# Engineering a nanobody against a putative bacterial nucleotidyltransferase

The target is a putative nucleotidyltransferase from bacteria.

Target sequence: MNNTGLNNKYIEDINKIFAQYDQVEKVVLYGSRATGTYNERSDVDLVVFGENINRHIIIQIKNELEELNVPYLIDLIDYKTIDNENLVVHINRVGVEFYKKVTSDW

Starting nanobody, numbered sequentially along the chain: QVQLQESGGGLVQAGGSLRLSCAASGRLSLFYYVGWYRQAPGKEREFVATIDIPGLTDYADSVKGRFTISRDNAKNTVYLQMNSLKPEDTAVYYCAAAYLLLRSVSPTDASSYDYWGQGTQVTVSS

This is the structural model for those sequences.
Amino acid sequence: MNNTGLNNKYIEDINKIFAQYDQVEKVVLYGSRATGTYNERSDVDLVVFGENINRHIIIQIKNELEELNVPYLIDLIDYKTIDNENLVVHINRVGVEFYKKVTSDW
Amino acid sequence: QVQLQESGGGLVQAGGSLRLSCAASGRLSLFYYVGWYRQAPGKEREFVATIDIPGLTDYADSVKGRFTISRDNAKNTVYLQMNSLKPEDTAVYYCAAAYLLLRSVSPTDASSYDYWGQGTQVTVSS
């Protein structure tokens, strides 16, 4: 996770929360931290992927992230809810993998 | 679950045209890339065409100028217009879609696509 301004310990703590949800298949970082135009107060803009993600799951994850004592404002959205094509184009252009669910290939 | 269903294949004379359709069960507007691949008997699956959300297209050299990919997000449908068909275009044609191909991945690489249709047979007679 290079050039994002994020501390690896905090990334690990955030990803432990995502790992508790089987519905979360992937998380992508976008926005200023993905483009390298961030400052210390920039949001951590995250989009989650998963066919079984719903609003209840997003709210649960947001609540757990808010209880985490990290020095970041985390903005979390479900990819399936995006209405703005410009946002999809932005995420595709600059997005960096933040989390990927570990799966067994048996 | 997102499903892709191809249609419009069949038998056509060389020099003829076909239009393939691919219906998506989910919102097509969420798939940044959609594309077409084909596989002839005894051959590996090969890239045919891809189109992104802004409408930028890419084609295999063997079909360039003859085939046109398009997408209609309102109808959740991807199209492949195939003109000036040749016997070597005979293959099963597959629709493919991906939510994202982060910038280190090529839209022409089949491994970049998460969703695939069942295929539709195109046969071009001489």

All structures and outcomes described here are computed predictions, not measurements.

## 1. Arg27 and Leu101

In the computational screen, a binder with tyrosine in place of Arg27 and asparagine in place of Leu101 is predicted to bind more weakly. Arg27, in the binder's CDR1 loop, hydrogen-bonds to the backbone of target Lys80 and Ile82 and forms a salt bridge with target Asp83. Leu101, in CDR3, bonds to target Asn92 through its backbone. The mutant cannot be placed reliably on the target, and the two effects cannot be separated. The starting sequence remains the working design.

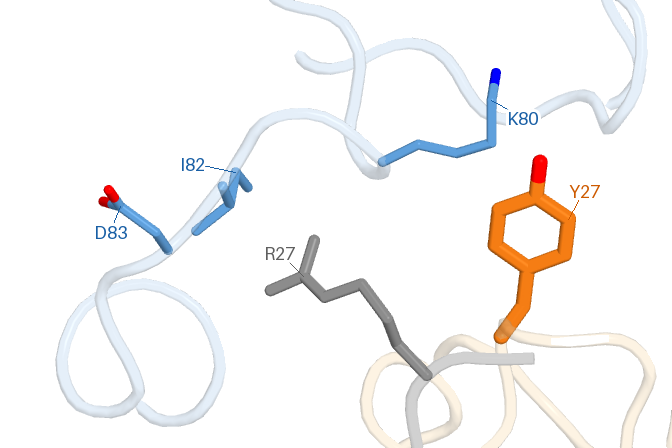
Tyrosine (new, orange) in place of binder Arg27 (old, gray), with target Lys80, Ile82 and Asp83 (blue). The close-ups each come from a single predicted structure, whose polar contacts are dashed; only those that persist from model to model count as bonds in the text.

## 2. Asp58

Should the binder carry isoleucine in place of Asp58, its affinity is expected to rise. Neither residue at this CDR2 position keeps steady contact with the target. Elsewhere, binder Leu102 gains packing against target Asn92, so the benefit may be indirect. Ile58 enters the working design.

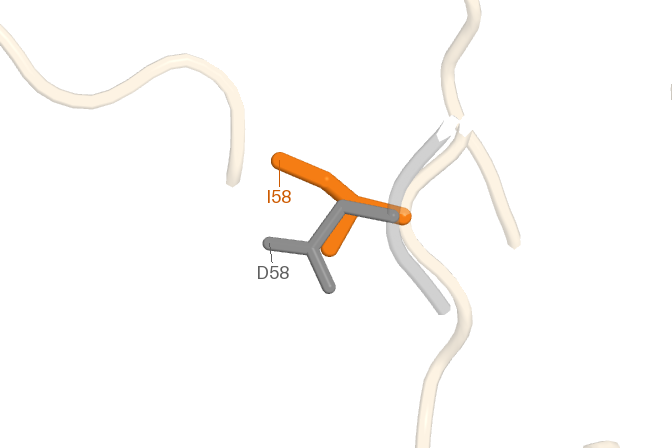
Isoleucine in place of binder Asp58, with no target residue near enough to show.

## 3. Arg27

Predicted affinity with phenylalanine in place of Arg27 turns out lower, and no dependable complex emerges. A phenyl ring cannot donate the hydrogen bonds that arginine offers the backbone of target Lys80 and Ile82. Both aromatic replacements at this position suggest that the site prefers a long, flexible, positively charged donor. Arg27 stays.

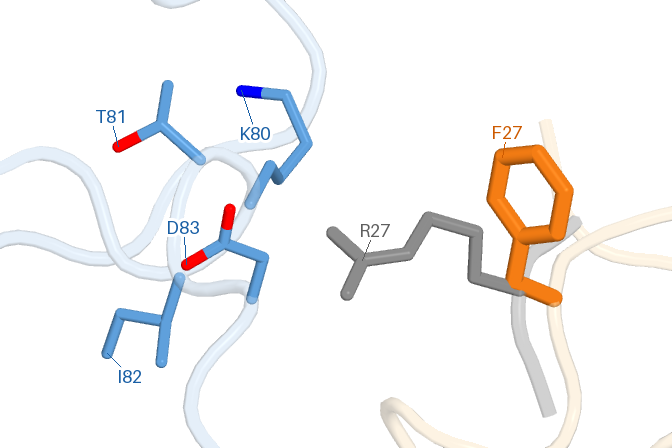
Phenylalanine in place of binder Arg27, beside target Lys80, Thr81, Ile82 and Asp83.

## 4. Leu30 and Leu102

Serine in place of both Leu30 and Leu102 is predicted to weaken binding greatly. Binder Leu30 lies against target Tyr79, Lys80 and Ile82, while binder Leu102 covers target Asn92 and Gly95. Small, polar serines probably leave both patches uncovered, although the mutant's binding geometry is uncertain. Both leucines are retained.

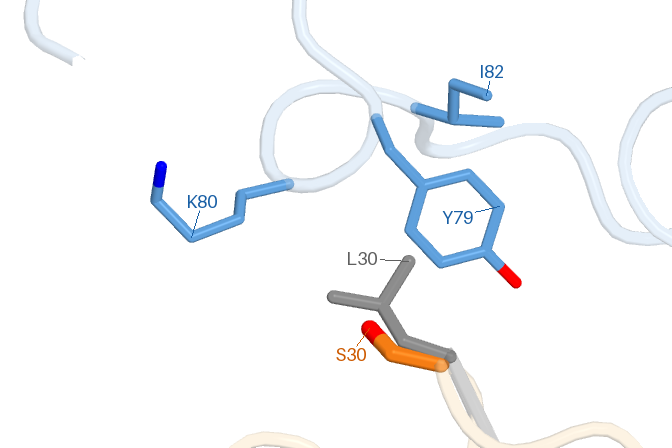
Serine in place of binder Leu30, overlaid on the earlier pose with target Tyr79, Lys80 and Ile82.

## 5. Leu30 and Tyr32

Should the binder carry tryptophan in place of Leu30 and isoleucine in place of Tyr32, its modelled affinity falls sharply. Tyr32 normally rests against target Val89 and Asn92. Tryptophan may crowd the leucine's site, or isoleucine may fail to cover what the tyrosine ring did. There is no trustworthy structure to decide between these explanations, and neither replacement is kept.

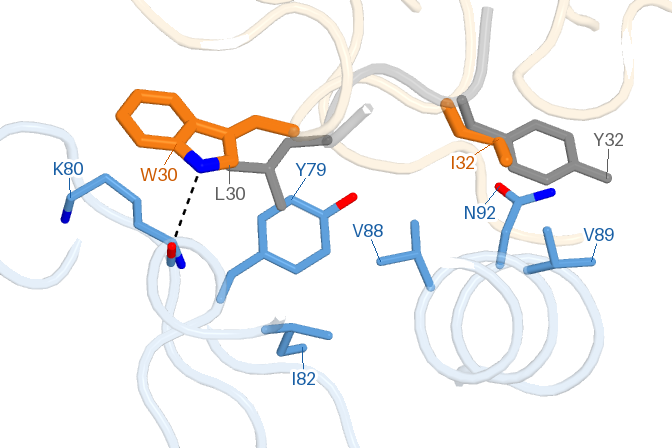
Tryptophan and isoleucine in place of binder Leu30 and Tyr32, with target Tyr79, Lys80, Ile82, Val88, Val89 and Asn92.

## 6. Leu102

Computed affinity with serine in place of Leu102 alone turns out lower. The leucine's packing against target Asn92 and Gly95 disappears, as does its backbone hydrogen bond to Asn92. Binder Leu100 also loses touch with target Tyr79. Leu102 thus appears to help seat this stretch of CDR3, and it stays.

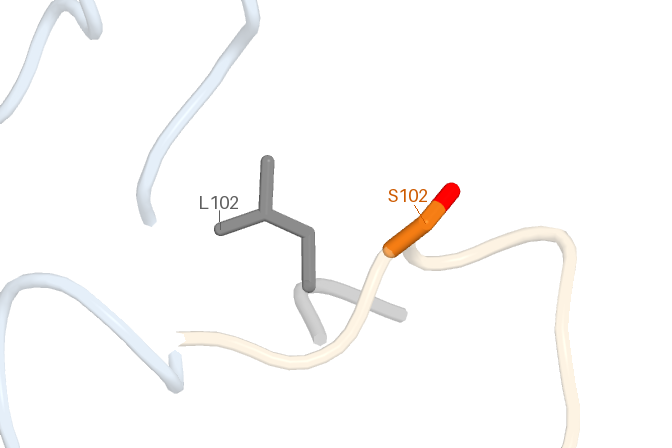
Serine in place of binder Leu102, with the earlier binder overlaid on the new pose and no target residue in range.

## 7. Tyr32 and Tyr115

In the screen, threonine in place of Tyr32 with methionine in place of Tyr115 is predicted to weaken binding severely. No convincing pose is found. Threonine is probably too short to cover target Val89 and Asn92, and methionine lacks a hydroxyl to preserve the hydrogen bond from Tyr115 to target Glu51. The working design keeps both tyrosines.

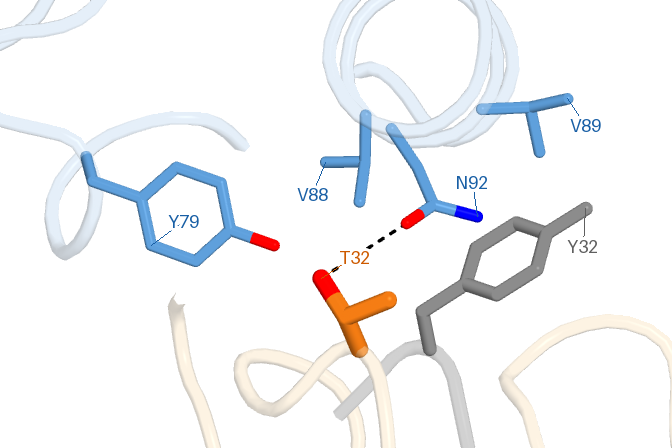
Threonine in place of binder Tyr32, near target Tyr79, Val88, Val89 and Asn92.

## 8. Arg103 and Tyr115

Should the binder carry tyrosine in place of Arg103 and phenylalanine in place of Tyr115, its affinity is expected to hold roughly steady. Arg103 only grazes target Arg93 and Val96, whereas the new tyrosine packs against target Glu97 and hydrogen-bonds to it. Phe115, lacking a hydroxyl, gives up the bond to target Glu51. The gain may offset the loss, or both may matter little. Neither replacement is adopted.

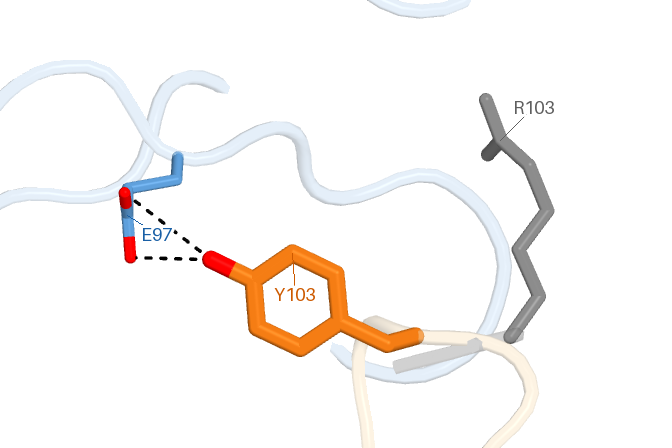
Tyrosine in place of binder Arg103 beside target Glu97, with the earlier binder overlaid on the new pose.

## 9. Leu30, Ile53 and Arg103

With serine in place of Leu30, threonine in place of Ile53 and proline in place of Arg103, predicted affinity turns out far lower. Binder Ile53, in CDR2, sits against Glu85, Val88 and Val89 on a target helix. The mutant makes two hydrophobic contact residues smaller and more polar while constraining the CDR3 backbone. Any of these could contribute, and the complex is too uncertain to interpret. All three are discarded.

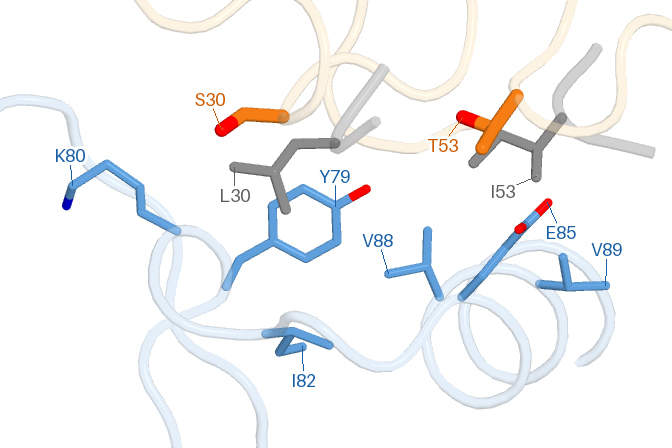
Serine and threonine in place of binder Leu30 and Ile53, with target Tyr79, Lys80, Ile82, Glu85, Val88 and Val89.

## 10. Ile53, Pro54 and Leu101

Together, leucine in place of Ile53, glutamate in place of Pro54 and valine in place of Leu101 are predicted to strengthen binding. Leu53 preserves the packing against target Glu85, Val88 and Val89, and Val101 preserves the backbone bond to target Asn92. Where proline only brushes target Val89, Glu54 packs against it and forms a salt bridge with target Arg93.

That charge pairing is a plausible source of the gain, though it is not tested alone. All three replacements join the working design, even though binder Leu102 loses its packing against target Asn92.

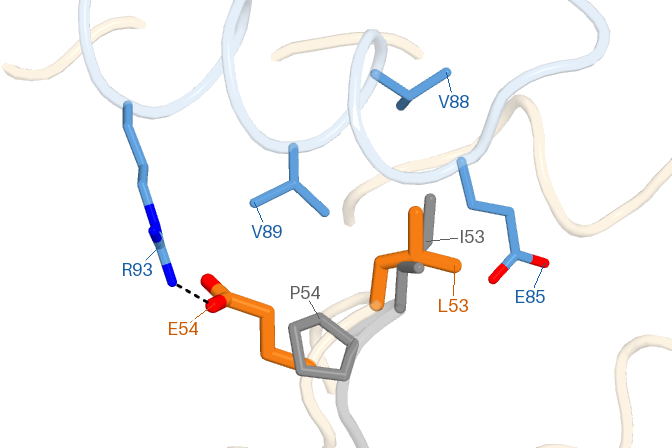
Leucine and glutamate in place of binder Ile53 and Pro54, with target Glu85, Val88, Val89 and Arg93.

## 11. Tyr33

Should the binder carry glutamine in place of Tyr33, its computed affinity rises. This CDR1 tyrosine scarcely reaches target Asn92, and glutamine makes no lasting target contact. Binder Leu102, however, regains its packing against Asn92. Removing the ring may give CDR3 room to settle. Gln33 is carried forward.

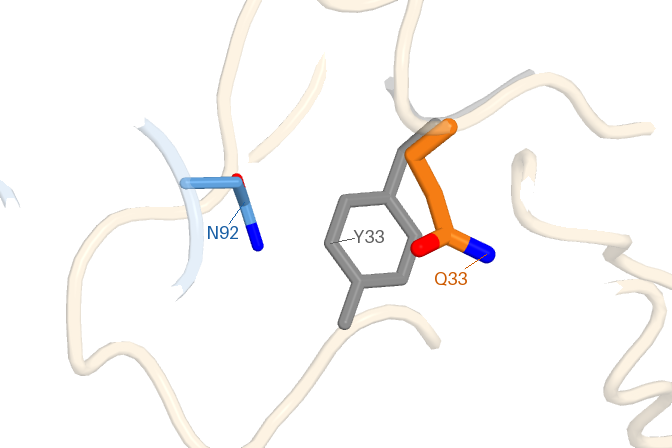
Glutamine in place of binder Tyr33, near target Asn92.

## 12. Tyr32 and Leu102

Modelled affinity with leucine in place of Tyr32 and phenylalanine in place of Leu102 turns out much lower, with no well-defined complex. Leu102 now fits against target Val28, Asn92 and Gly95, where a rigid ring may be too bulky. Losing the tyrosine's cover of target Val89 and Asn92 is also suspect: every mutant lacking Tyr32 fares very poorly, though each carries a second replacement. The working design is unchanged.

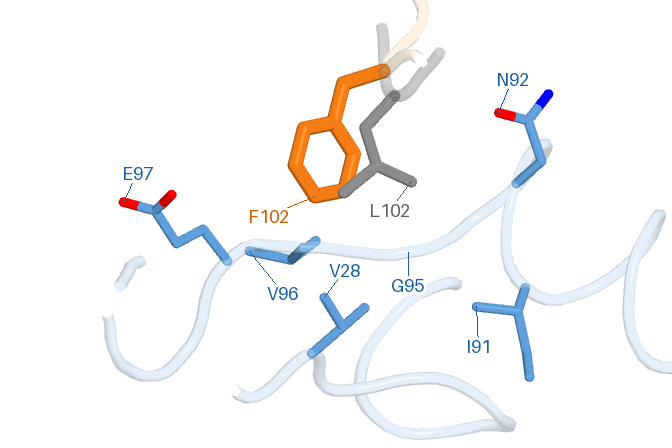
Phenylalanine in place of binder Leu102, among target Val28, Ile91, Asn92, Gly95, Val96 and Glu97.

## 13. Arg103

In the screen, proline in place of Arg103 is predicted to weaken binding. The arginine only skims target Asn92, Gly95 and Val96. Proline gains packing against target Arg93, but binder Leu100 parts from target Tyr79, and binder Gln1 from target Glu51. Proline's restricted backbone may distort CDR3 enough to outweigh the new contact. Arg103 stays.

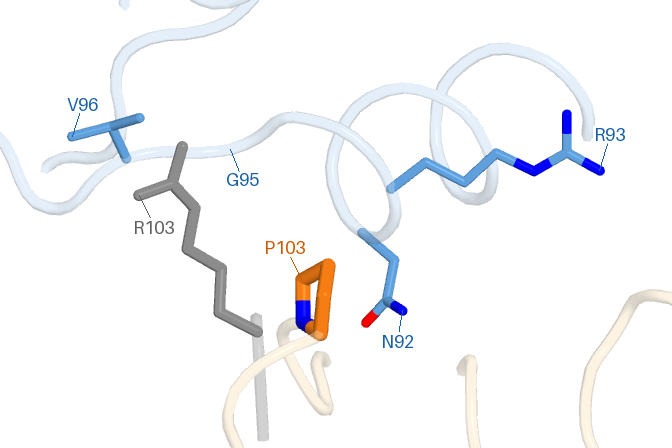
Proline in place of binder Arg103, with target Asn92, Arg93, Gly95 and Val96.

## 14. Val101 and Arg103

Should the binder carry proline in place of Val101 and serine in place of Arg103, its affinity is expected to fall steeply. Pro101 loses the backbone hydrogen bond to target Asn92, and Ser103 has no stable target contact. Proline lacks an amide hydrogen and restricts loop shape, making it the likelier cause, although serine may contribute. Binder Leu53 gains packing against target Glu85, but the mutant is set aside.

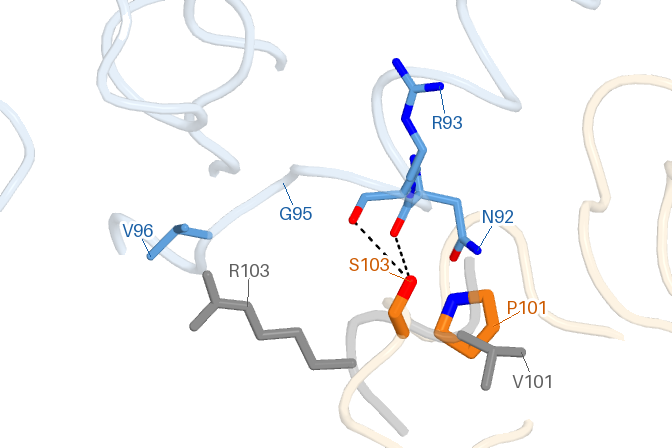
Proline and serine in place of binder Val101 and Arg103, with target Asn92, Arg93, Gly95 and Val96.

## 15. Ser29

Predicted affinity with leucine in place of Ser29 turns out far lower. This small CDR1 residue sits against target Glu85. The mutant has no reliable pose, but a bulky hydrocarbon next to a carboxylate could both crowd it and displace its water. Ser29 is retained.

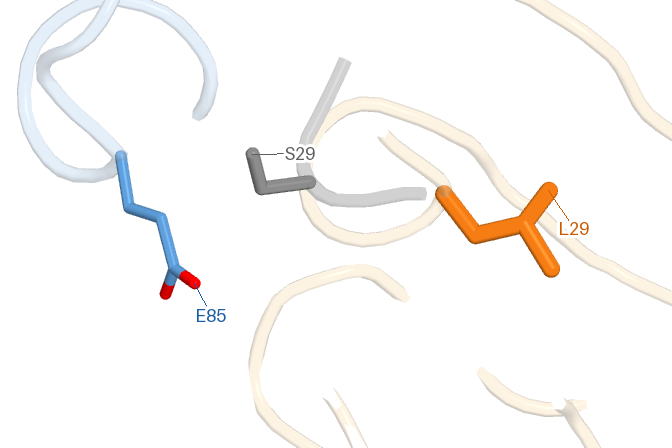
Leucine in place of binder Ser29, overlaid on the earlier pose beside target Glu85.

## 16. Val101

Leucine in place of Val101, a return to the starting residue, is predicted to leave binding about the same. The backbone bond to target Asn92 persists, and binder Leu102 adds another to the same residue. This suggests that the gain in mutant 10 owes more to positions 53 and 54 than to valine. The working design keeps Val101.

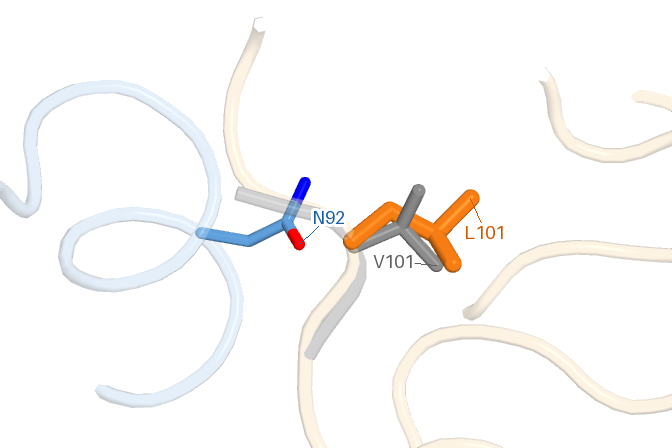
Leucine in place of binder Val101, beside target Asn92.

## 17. Leu30

Should the binder carry valine in place of Leu30, its modelled affinity falls. Valine keeps the backbone hydrogen bond to target Tyr79 but loses the packing against target Tyr79, Lys80 and Ile82. Binder Gln1 also leaves target Glu51. Hydrophobic character alone seems insufficient here, since the side chain also needs leucine's reach. Leu30 stays.

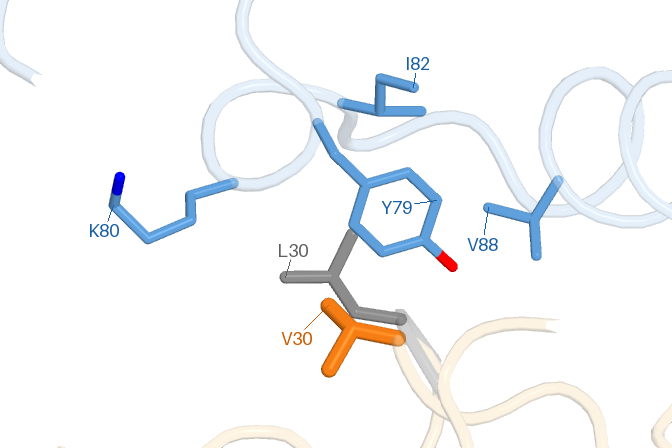
Valine in place of binder Leu30, with target Tyr79, Lys80, Ile82 and Val88.

## 18. Val101

Computed affinity with glutamine in place of Val101 turns out essentially unchanged. The backbone bond to target Asn92 survives, although binder Gln1 and Leu100 lose their respective contacts with target Glu51 and Tyr79. Valine, leucine and glutamine all perform similarly, as expected of a position that acts through its main chain. Val101 remains.

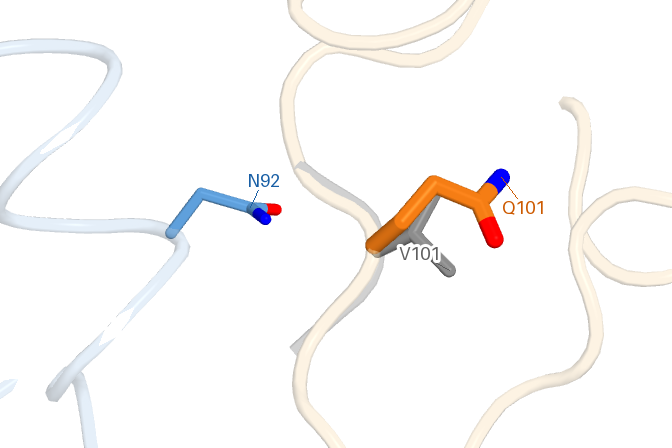
Glutamine in place of binder Val101, beside target Asn92.

## 19. Ser104 and Val105

In the screen, glycine in place of Ser104 with glutamate in place of Val105 is predicted to strengthen binding. Neither CDR3 position touches the target consistently, before or after, and binder Gln1 loses its contact with target Glu51. The contacts therefore do not explain the gain, though altered loop flexibility or charge might. Both replacements are kept.

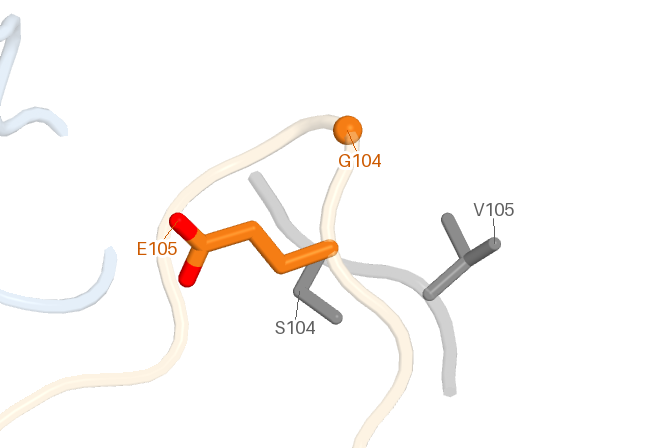
Glycine and glutamate in place of binder Ser104 and Val105, with no target residue near enough to show.

## The final design and what the target favors

The best design carries Gln33, Leu53, Glu54, Ile58, Val101, Gly104 and Glu105. It is predicted to bind far better than the starting nanobody, and its interface is modelled with confidence.

Final sequence: QVQLQESGGGLVQAGGSLRLSCAASGRLSLFYQVGWYRQAPGKEREFVATIDLEGLTIYADSVKGRFTISRDNAKNTVYLQMNSLKPEDTAVYYCAAAYLVLRGESPTDASSYDYWGQGTQVTVSS

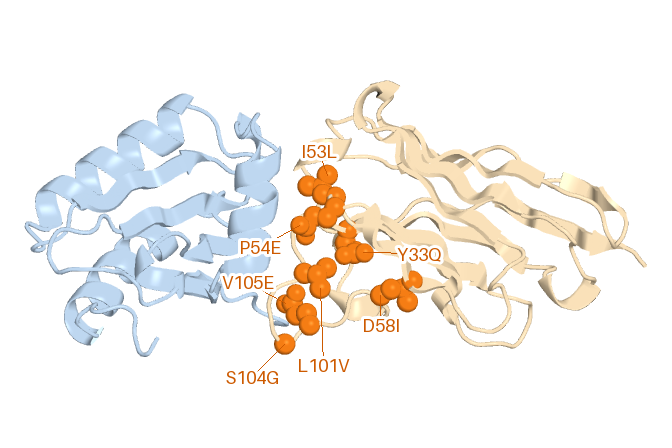
The final complex, with the target pale blue, the binder pale orange and the side chains that differ from the start as orange spheres.

In the binder's CDR1, the predictions favor arginine at 27 to bond with the backbone of target Lys80 and Ile82, and a small residue at 29 beside target Glu85. Position 30 needs leucine's reach to pack against target Tyr79, Lys80 and Ile82. Tyrosine at 32, over target Val89 and Asn92, also appears important, though the evidence comes only from paired replacements.

In CDR2, they favor an aliphatic residue at 53 against target Val88 and Val89, together with glutamate at 54. The glutamate packs against Val89 in the final model, but its salt bridge to target Arg93 does not persist. Nearby, binder framework residue Asn73 hydrogen-bonds to target Glu85.

In CDR3, Tyr99 and Leu100 cover target Phe49 and Tyr79, although neither is tested by replacement. Position 101 accepts several side chains that preserve its backbone bond to target Asn92, while position 102 favors leucine against target Asn92 and Gly95. Binder Tyr99 and Tyr115 both hydrogen-bond to target Glu51.

The predictions disfavor aromatic rings at binder position 27, hydrophobic bulk at 29, shorter side chains at 30 or 102, and proline at 103 and probably 101. They favor preserving these central contacts while adjusting the surrounding residues, as at 33, 58 and the 104–105 pair, where predicted gains arise without steady contact with the target.